The target is a eukaryotic glutaredoxin: MALAKAKEIVASNPIVVFNKSYCPYCVAVKELLRKLGATYKVIELNTESDGSEIQASLKEWTGQHIVPNVFIGGKHIGGCDDN

We start from this antibody Fv, numbered sequentially along each chain: VH: QVQLPESGPRLVKPSETLSLTCSVSGESISASGNFWTWIRQHPGKGLEWIGNINISGMTFYSPSLKTRLTISIDTSKNQFYLRLNSATAADTAVYYCARDRETETDDGISGFIIDVWGQGTTVTVSS VL: DIVMTQSPLSLPVTPGEPASISCRSSQSLLNSDGYSSLDWYLQKPGQSPQLLIYLASRRASGVPDRFSGSGSGTYFTLKISRVEAEDVGVYYCMQSRKLPLTFGQGTKVEIK

Backbone model:
């Protein structure tokens, strides 16, 4: 269910950032997107009730467990492990 | 048990490229949650964060160094690297590699911490 | 950039006595989860920095309970309840709320 939820979110939004509230690297990505005038959806994994399951699903799907985990136009950004 | 020895030339001439290697031992550089980090300490001054790289290849650089700075990773060698172009005397410092990672707590409280530091290597930029 | 300011910069101590170091940030370090992204490091003479405290008040693994951290937002304190000779070195606060990660100037603690 978590994987299907993650895929639906990514499919439904032009830009998606999966983040954690305490992550300064996530803050940097969001600041860059805001500066560029982009519209983006944030999923905050450490405050979502199913956040750890979503994060595990992102690892299975993209090969990336670490945040920030970013999708633009449905495409995973920085997914060098999975290519 | 994780160790992060730094290596590279100790003397760099002005305008040349400062290049350092961090060899990660005791864990895989591909371990999830890690930002492989460079920090330096100038003579008589405090600590300065340079930048880092995660296993997904995302890099984050100090704005003051960004135009001269490249950080890269080689998972097959379990190493990550610092390159700082156009070195000047102001780049003379002790350089540390470090591990910035997500903490795991029993009570669900988390943050990012720099929990492992290399021993440091002194680089002098002088003619 | 978030500026971190420590006080005092030099702190001579007598073993067995308490010590206190303050750290102030130019912007709030408070996260949406209610914790502050403020860490303390000790650099003993001739050594690399080592983590003492994270999230303002949590001790890192292996750090003695004589070290404690407190504060939130923009003002933070590190306390050593009974200074020991091995506690000498330079103490740094660091913020991890925003990039670039920034350190205080350091507080040199030494035995008088």

Every structure and every effect on binding here comes from computation rather than experiment.

Our first candidate is H:S56G, and the prediction is no change from the running best, our starting design. H: marks the heavy chain and L: the light chain, while target residues go without a prefix. In CDR-H2, the serine hydrogen-bonds to Q64. Glycine gives that up and only brushes G78, G79 and C80. The bond appears dispensable, but removing it gains nothing, so we keep serine.

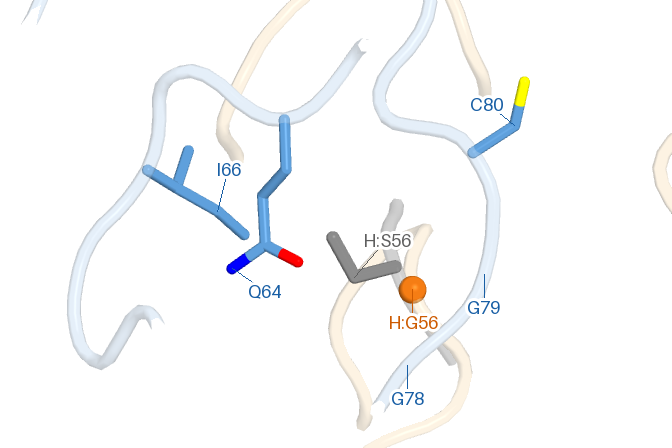
H:S56G near Q64, I66 and G78 to C80, with the old side chain in gray, the new one in orange and target residues in blue. In every panel, a dashed line is a polar contact in that particular model; a bond that most other predictions lack is treated as absent in the text.

The binder with H:F35Y is predicted to outbind the running best. This CDR-H1 phenylalanine rests against Y25, in a target helix, and I66, in a target loop. Tyrosine keeps that packing, and its hydroxyl adds a hydrogen bond to the backbone of V67. The likely benefit is a polar contact gained without giving up the ring. We carry H:Y35 forward.

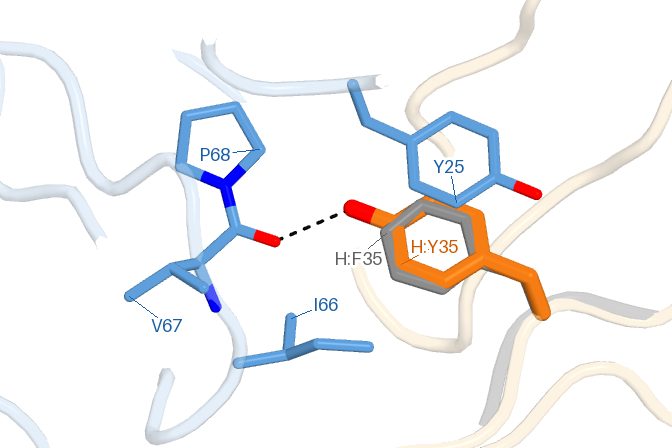
H:F35Y with Y25, I66, V67 and P68.

The H:G111A variant looks, in the model, like neither a better nor a worse binder than the running best. Both glycine and alanine only graze Y22 from this spot in CDR-H3. Nearby, L:N31 and L:D33 come to rest against S21, while H:F112 loses its packing with Y25. The extra methyl group seems to shuffle contacts for no net gain, and glycine stays.

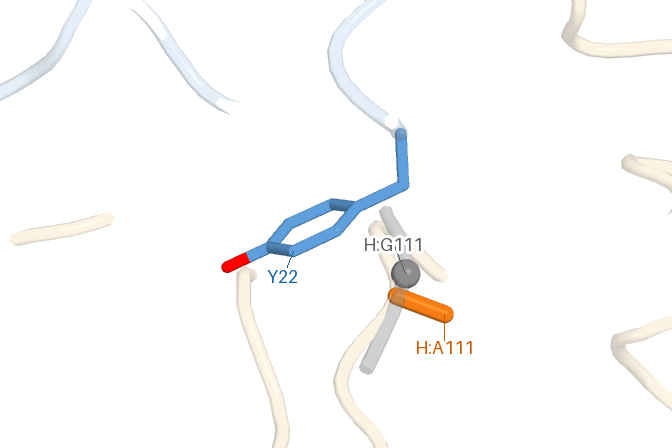
H:G111A beside Y22.

Predicted affinity following H:G57N turns out essentially unchanged. We are back in CDR-H2, where neither the glycine nor the asparagine holds a lasting contact with the target. An amide can donate and accept hydrogen bonds, but this one finds no steady partner across the interface. We leave the edit behind.

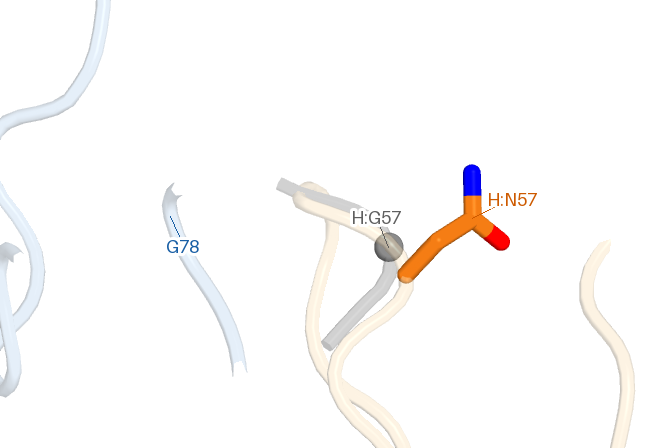
H:G57N with G78.

The H:N52Q variant is predicted to engage the target far less strongly than the running best does. The CDR-H2 asparagine both hydrogen-bonds to Y25 and lies against it. With glutamine, the model cannot settle on a reliable binding arrangement, so we have no new contacts to read. The amide is the same, just one methylene farther out, which suggests that the fit at Y25 depends closely on reach. We keep asparagine.

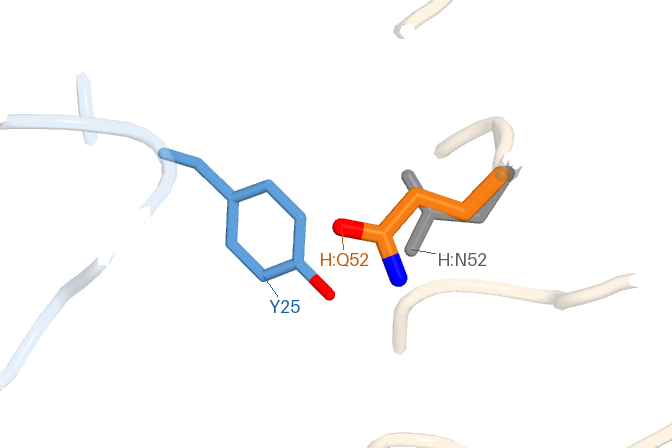
H:N52Q near Y25, with the variant overlaid on the earlier design's pose.

Against the target, the H:D100E variant is expected to perform worse than the running best. This CDR-H3 aspartate also hydrogen-bonds to Y25. Glutamate keeps the bond and adds packing against that tyrosine, while H:F112 loses its own hold on it. Perhaps the longer side chain crowds the site. But H:G111A lost the same H:F112 contact at no overall cost, so that loss alone is a poor explanation. Aspartate stays.

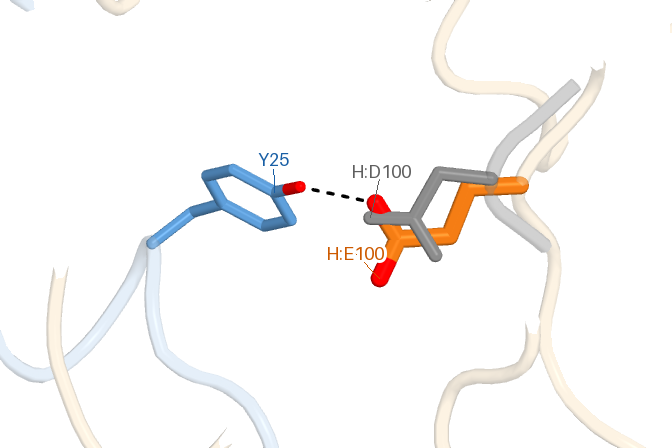
H:D100E beside Y25.

Now H:G33D, and the prediction is an improvement on the running best. In CDR-H1, the glycine hardly reaches I66. Aspartate lies against both H65 and I66, and it hydrogen-bonds to H65 and to the backbone of I66. A histidine and an accessible backbone are natural partners for a carboxylate, so the gain plausibly comes from using a stretch of loop that glycine had no side chain to engage. H:D33 joins H:Y35 in the running best.

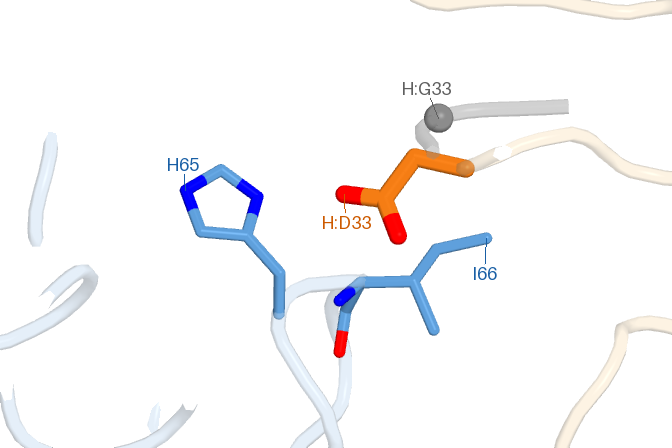
H:G33D with H65 and I66.

The binder with H:E102D outbinds the running best in the calculation. From CDR-H3, the glutamate forms a salt bridge with K20, hydrogen-bonds to Y22 and leans on both. Aspartate gives up the packing against K20 but keeps the salt bridge and its hold on Y22. Meanwhile, H:F112 gains contact with V67. The shorter acid may let the loop sit more snugly, and with fewer rotatable bonds it should cost less to fix in place. We carry H:D102 forward too.

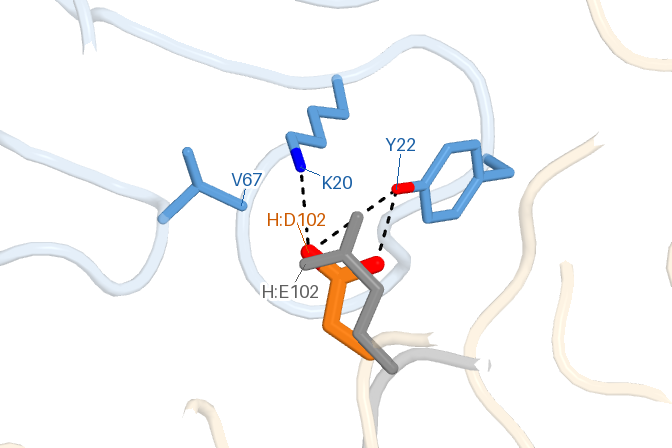
H:E102D with K20, Y22 and V67.

The H:N52Y variant looks, by prediction, like a far worse binder than the running best. It swaps the asparagine that bonds to and nestles against Y25 for a large aromatic ring, and the model offers no trustworthy placement of the binder. Glutamine and tyrosine differ greatly in chemistry, yet both are bigger than asparagine. The simplest inference is that there is little spare room here, and asparagine stays.

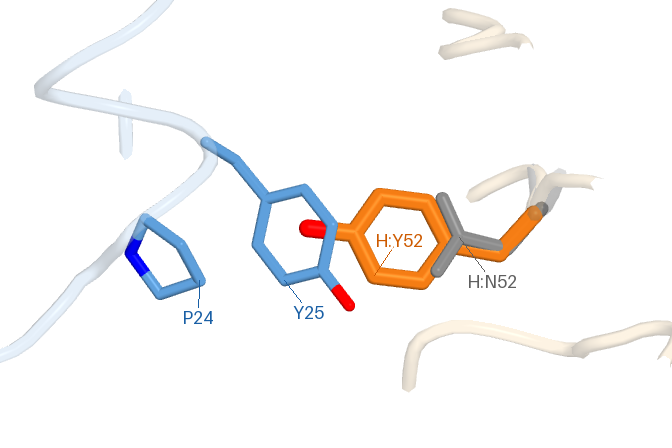
H:N52Y near P24 and Y25, with the variant overlaid on the earlier design's pose.

Computed affinity following H:Y35M turns out about the same. Methionine still lies against Y25 and I66, but it has no hydroxyl to bond with the V67 backbone. Around it, H:F60 gains contact with P68 and H:F112 with I66, while H:S56 stops packing against Q64 and H:M58 against P68.

So the hydrogen bond that came with tyrosine is not essential, at least in this background. A flexible hydrophobic side chain, with its neighbours adjusting, may make up for it. With no advantage to methionine, we keep tyrosine.

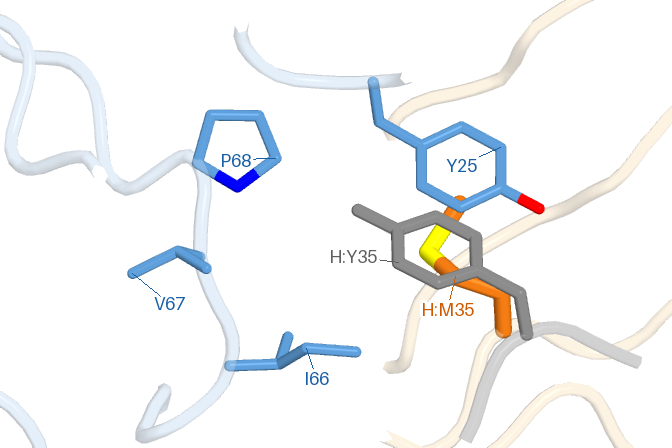
H:Y35M with Y25, I66, V67 and P68.

The H:D100E variant, now built on the design carrying H:D33 and H:D102, is predicted to engage the target less strongly than the running best does. As before, glutamate preserves the hydrogen bond to Y25 and adds packing there. This time H:E104 also picks up a salt bridge with K20 and hydrogen bonds to Q55 and H65, while H:M58 loses P68.

On paper that interface looks richer, so the contacts do not explain the decline. What we can say is that the shorter acid is favoured in both backgrounds, and we keep it.

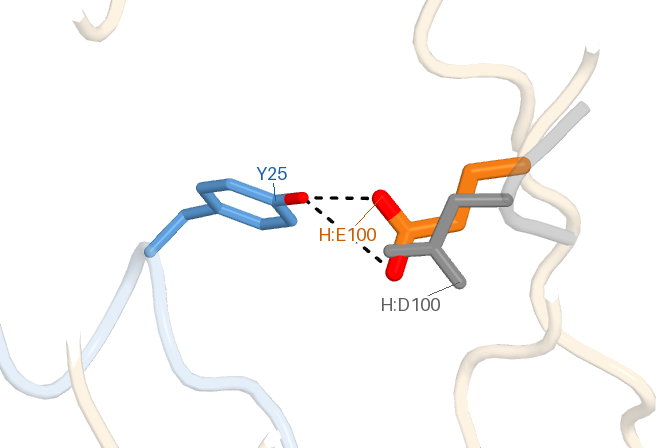
H:D100E, in the updated design, beside Y25.

Against the target, the H:D102I variant is modelled as performing far worse than the running best. Isoleucine still touches Y22, but it can form neither aspartate's hydrogen bond to that residue nor its salt bridge with K20. H:F112 also trades V67 for P24, and L:D33 loses a hydrogen bond to S21. Both acids tried here make the polar links to K20 and Y22, so the large drop suggests that packing alone cannot replace them. H:D102 stays.

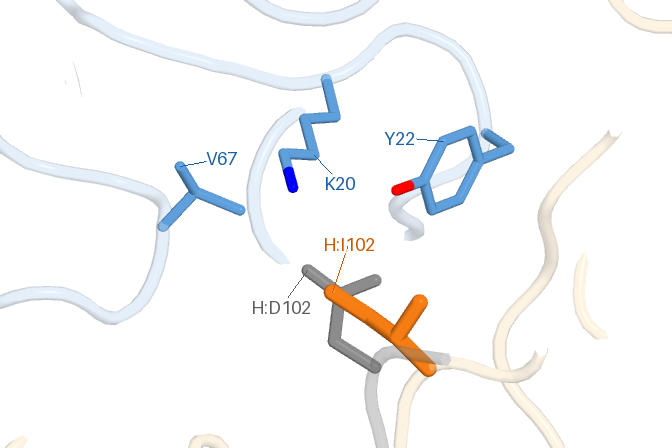
H:D102I with K20, Y22 and V67.

We turn to the light chain with L:K98Y, and the prediction is no real change from the running best. The CDR-L3 lysine forms a salt bridge with E31 on the target helix. Tyrosine instead lies against V27, one turn along that helix. Over in the heavy chain, H:E104 gains a salt bridge with K20 and contact with N46. These gains may offset the lost charge pair, or that pair may contribute little. We keep lysine.

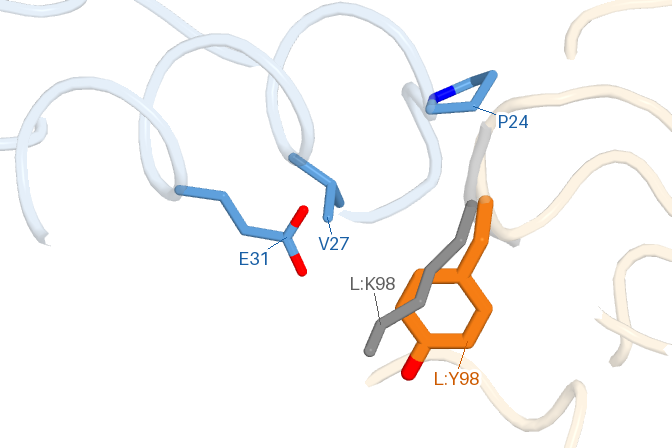
L:K98Y with P24, V27 and E31.

The binder with L:L99I is expected to roughly match the running best. This CDR-L3 leucine covers P24, Y25 and A28 at the start of the helix. Isoleucine, the same size but branched closer to the backbone, holds on to Y25 and A28 and lets go of P24. The patch seems to accept either hydrophobic shape, and leucine stays.

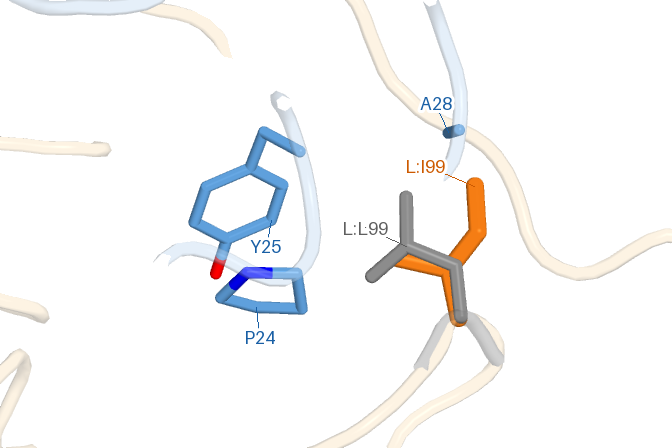
L:L99I with P24, Y25 and A28.

The L:S96A variant looks, computationally, like about as good a binder as the running best. Also in CDR-L3, serine makes only glancing contact with Y22 and P24, and so does alanine. The hydroxyl has no hydrogen bond to the target to lose, which probably explains why removing it matters so little. We keep serine.

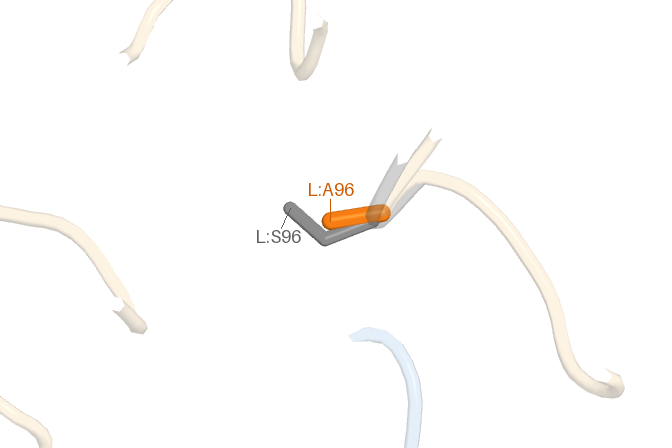
L:S96A, with no target residue close enough to be drawn.

Predicted affinity following H:Y35S turns out lower. Tyrosine spans Y25 and I66 and bonds to the V67 backbone, whereas serine just skims I66. The neighbours loosen too: H:D33 stops packing against I66, H:S56 against Q64 and H:M58 against P68, although H:F112 gains P24.

Compare methionine, which also lacks the V67 bond but still covers Y25 and I66, and holds level. The difference points to bulk at this position, and a hydroxyl on a short side chain does not supply it. Tyrosine stays.

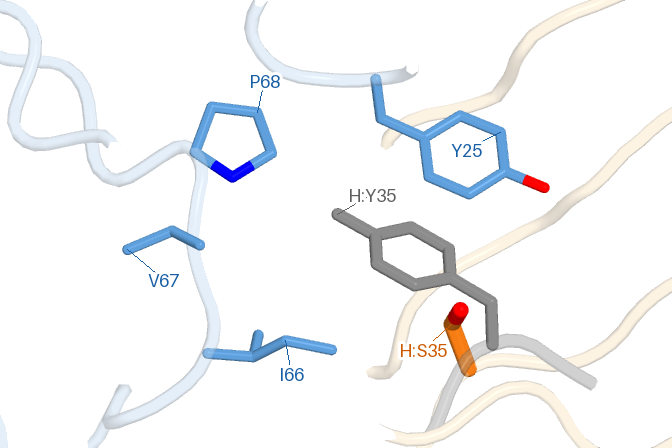
H:Y35S with Y25, I66, V67 and P68.

The best design overall carries H:F35Y, H:G33D and H:E102D. It is predicted to bind far better than the starting antibody, and its interface is modelled with confidence.

Here is its sequence: VH: QVQLPESGPRLVKPSETLSLTCSVSGESISASDNYWTWIRQHPGKGLEWIGNINISGMTFYSPSLKTRLTISIDTSKNQFYLRLNSATAADTAVYYCARDRDTETDDGISGFIIDVWGQGTTVTVSS VL: DIVMTQSPLSLPVTPGEPASISCRSSQSLLNSDGYSSLDWYLQKPGQSPQLLIYLASRRASGVPDRFSGSGSGTYFTLKISRVEAEDVGVYYCMQSRKLPLTFGQGTKVEIK

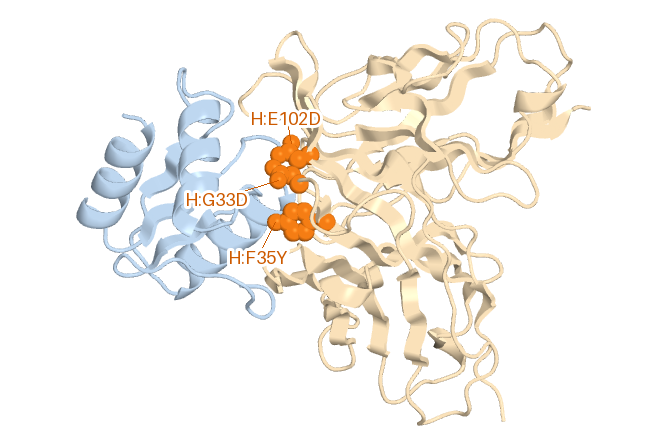
The whole final complex, with the target in pale blue, the binder in pale orange and the side chains that differ from the start as orange spheres.

So what does this glutaredoxin want from a binder? The modelled interface centres on Y25, which is surrounded by H:Y35, H:N52, H:F60, H:D100, H:F112 and L:L99. For its hydrogen-bonding partners, the predictions favour short side chains: asparagine at H:52 and aspartate at H:100. They favour bulk at H:35, between Y25 and I66, where tyrosine improves on phenylalanine and methionine does about as well as tyrosine. Leucine or isoleucine serves at L:99. H:F60 and H:F112 provide broad aromatic cover, though neither is tested by an edit.

On the flanking loops, the predictions favour well-placed acids. Aspartate at H:33 engages H65 and the I66 backbone, and an acid at H:102, preferably aspartate, engages K20 and Y22. The edits at H:56, H:57, H:111, L:96 and L:98 make little predicted difference, even where they remove a hydrogen bond or a salt bridge.

What the predictions disfavour is enlarging H:52, lengthening the acid at H:100, shrinking H:35 to serine, or trading the charge at H:102 for hydrophobic packing. Around Y25, they favour side chains of the right reach, even when a longer one makes additional contacts.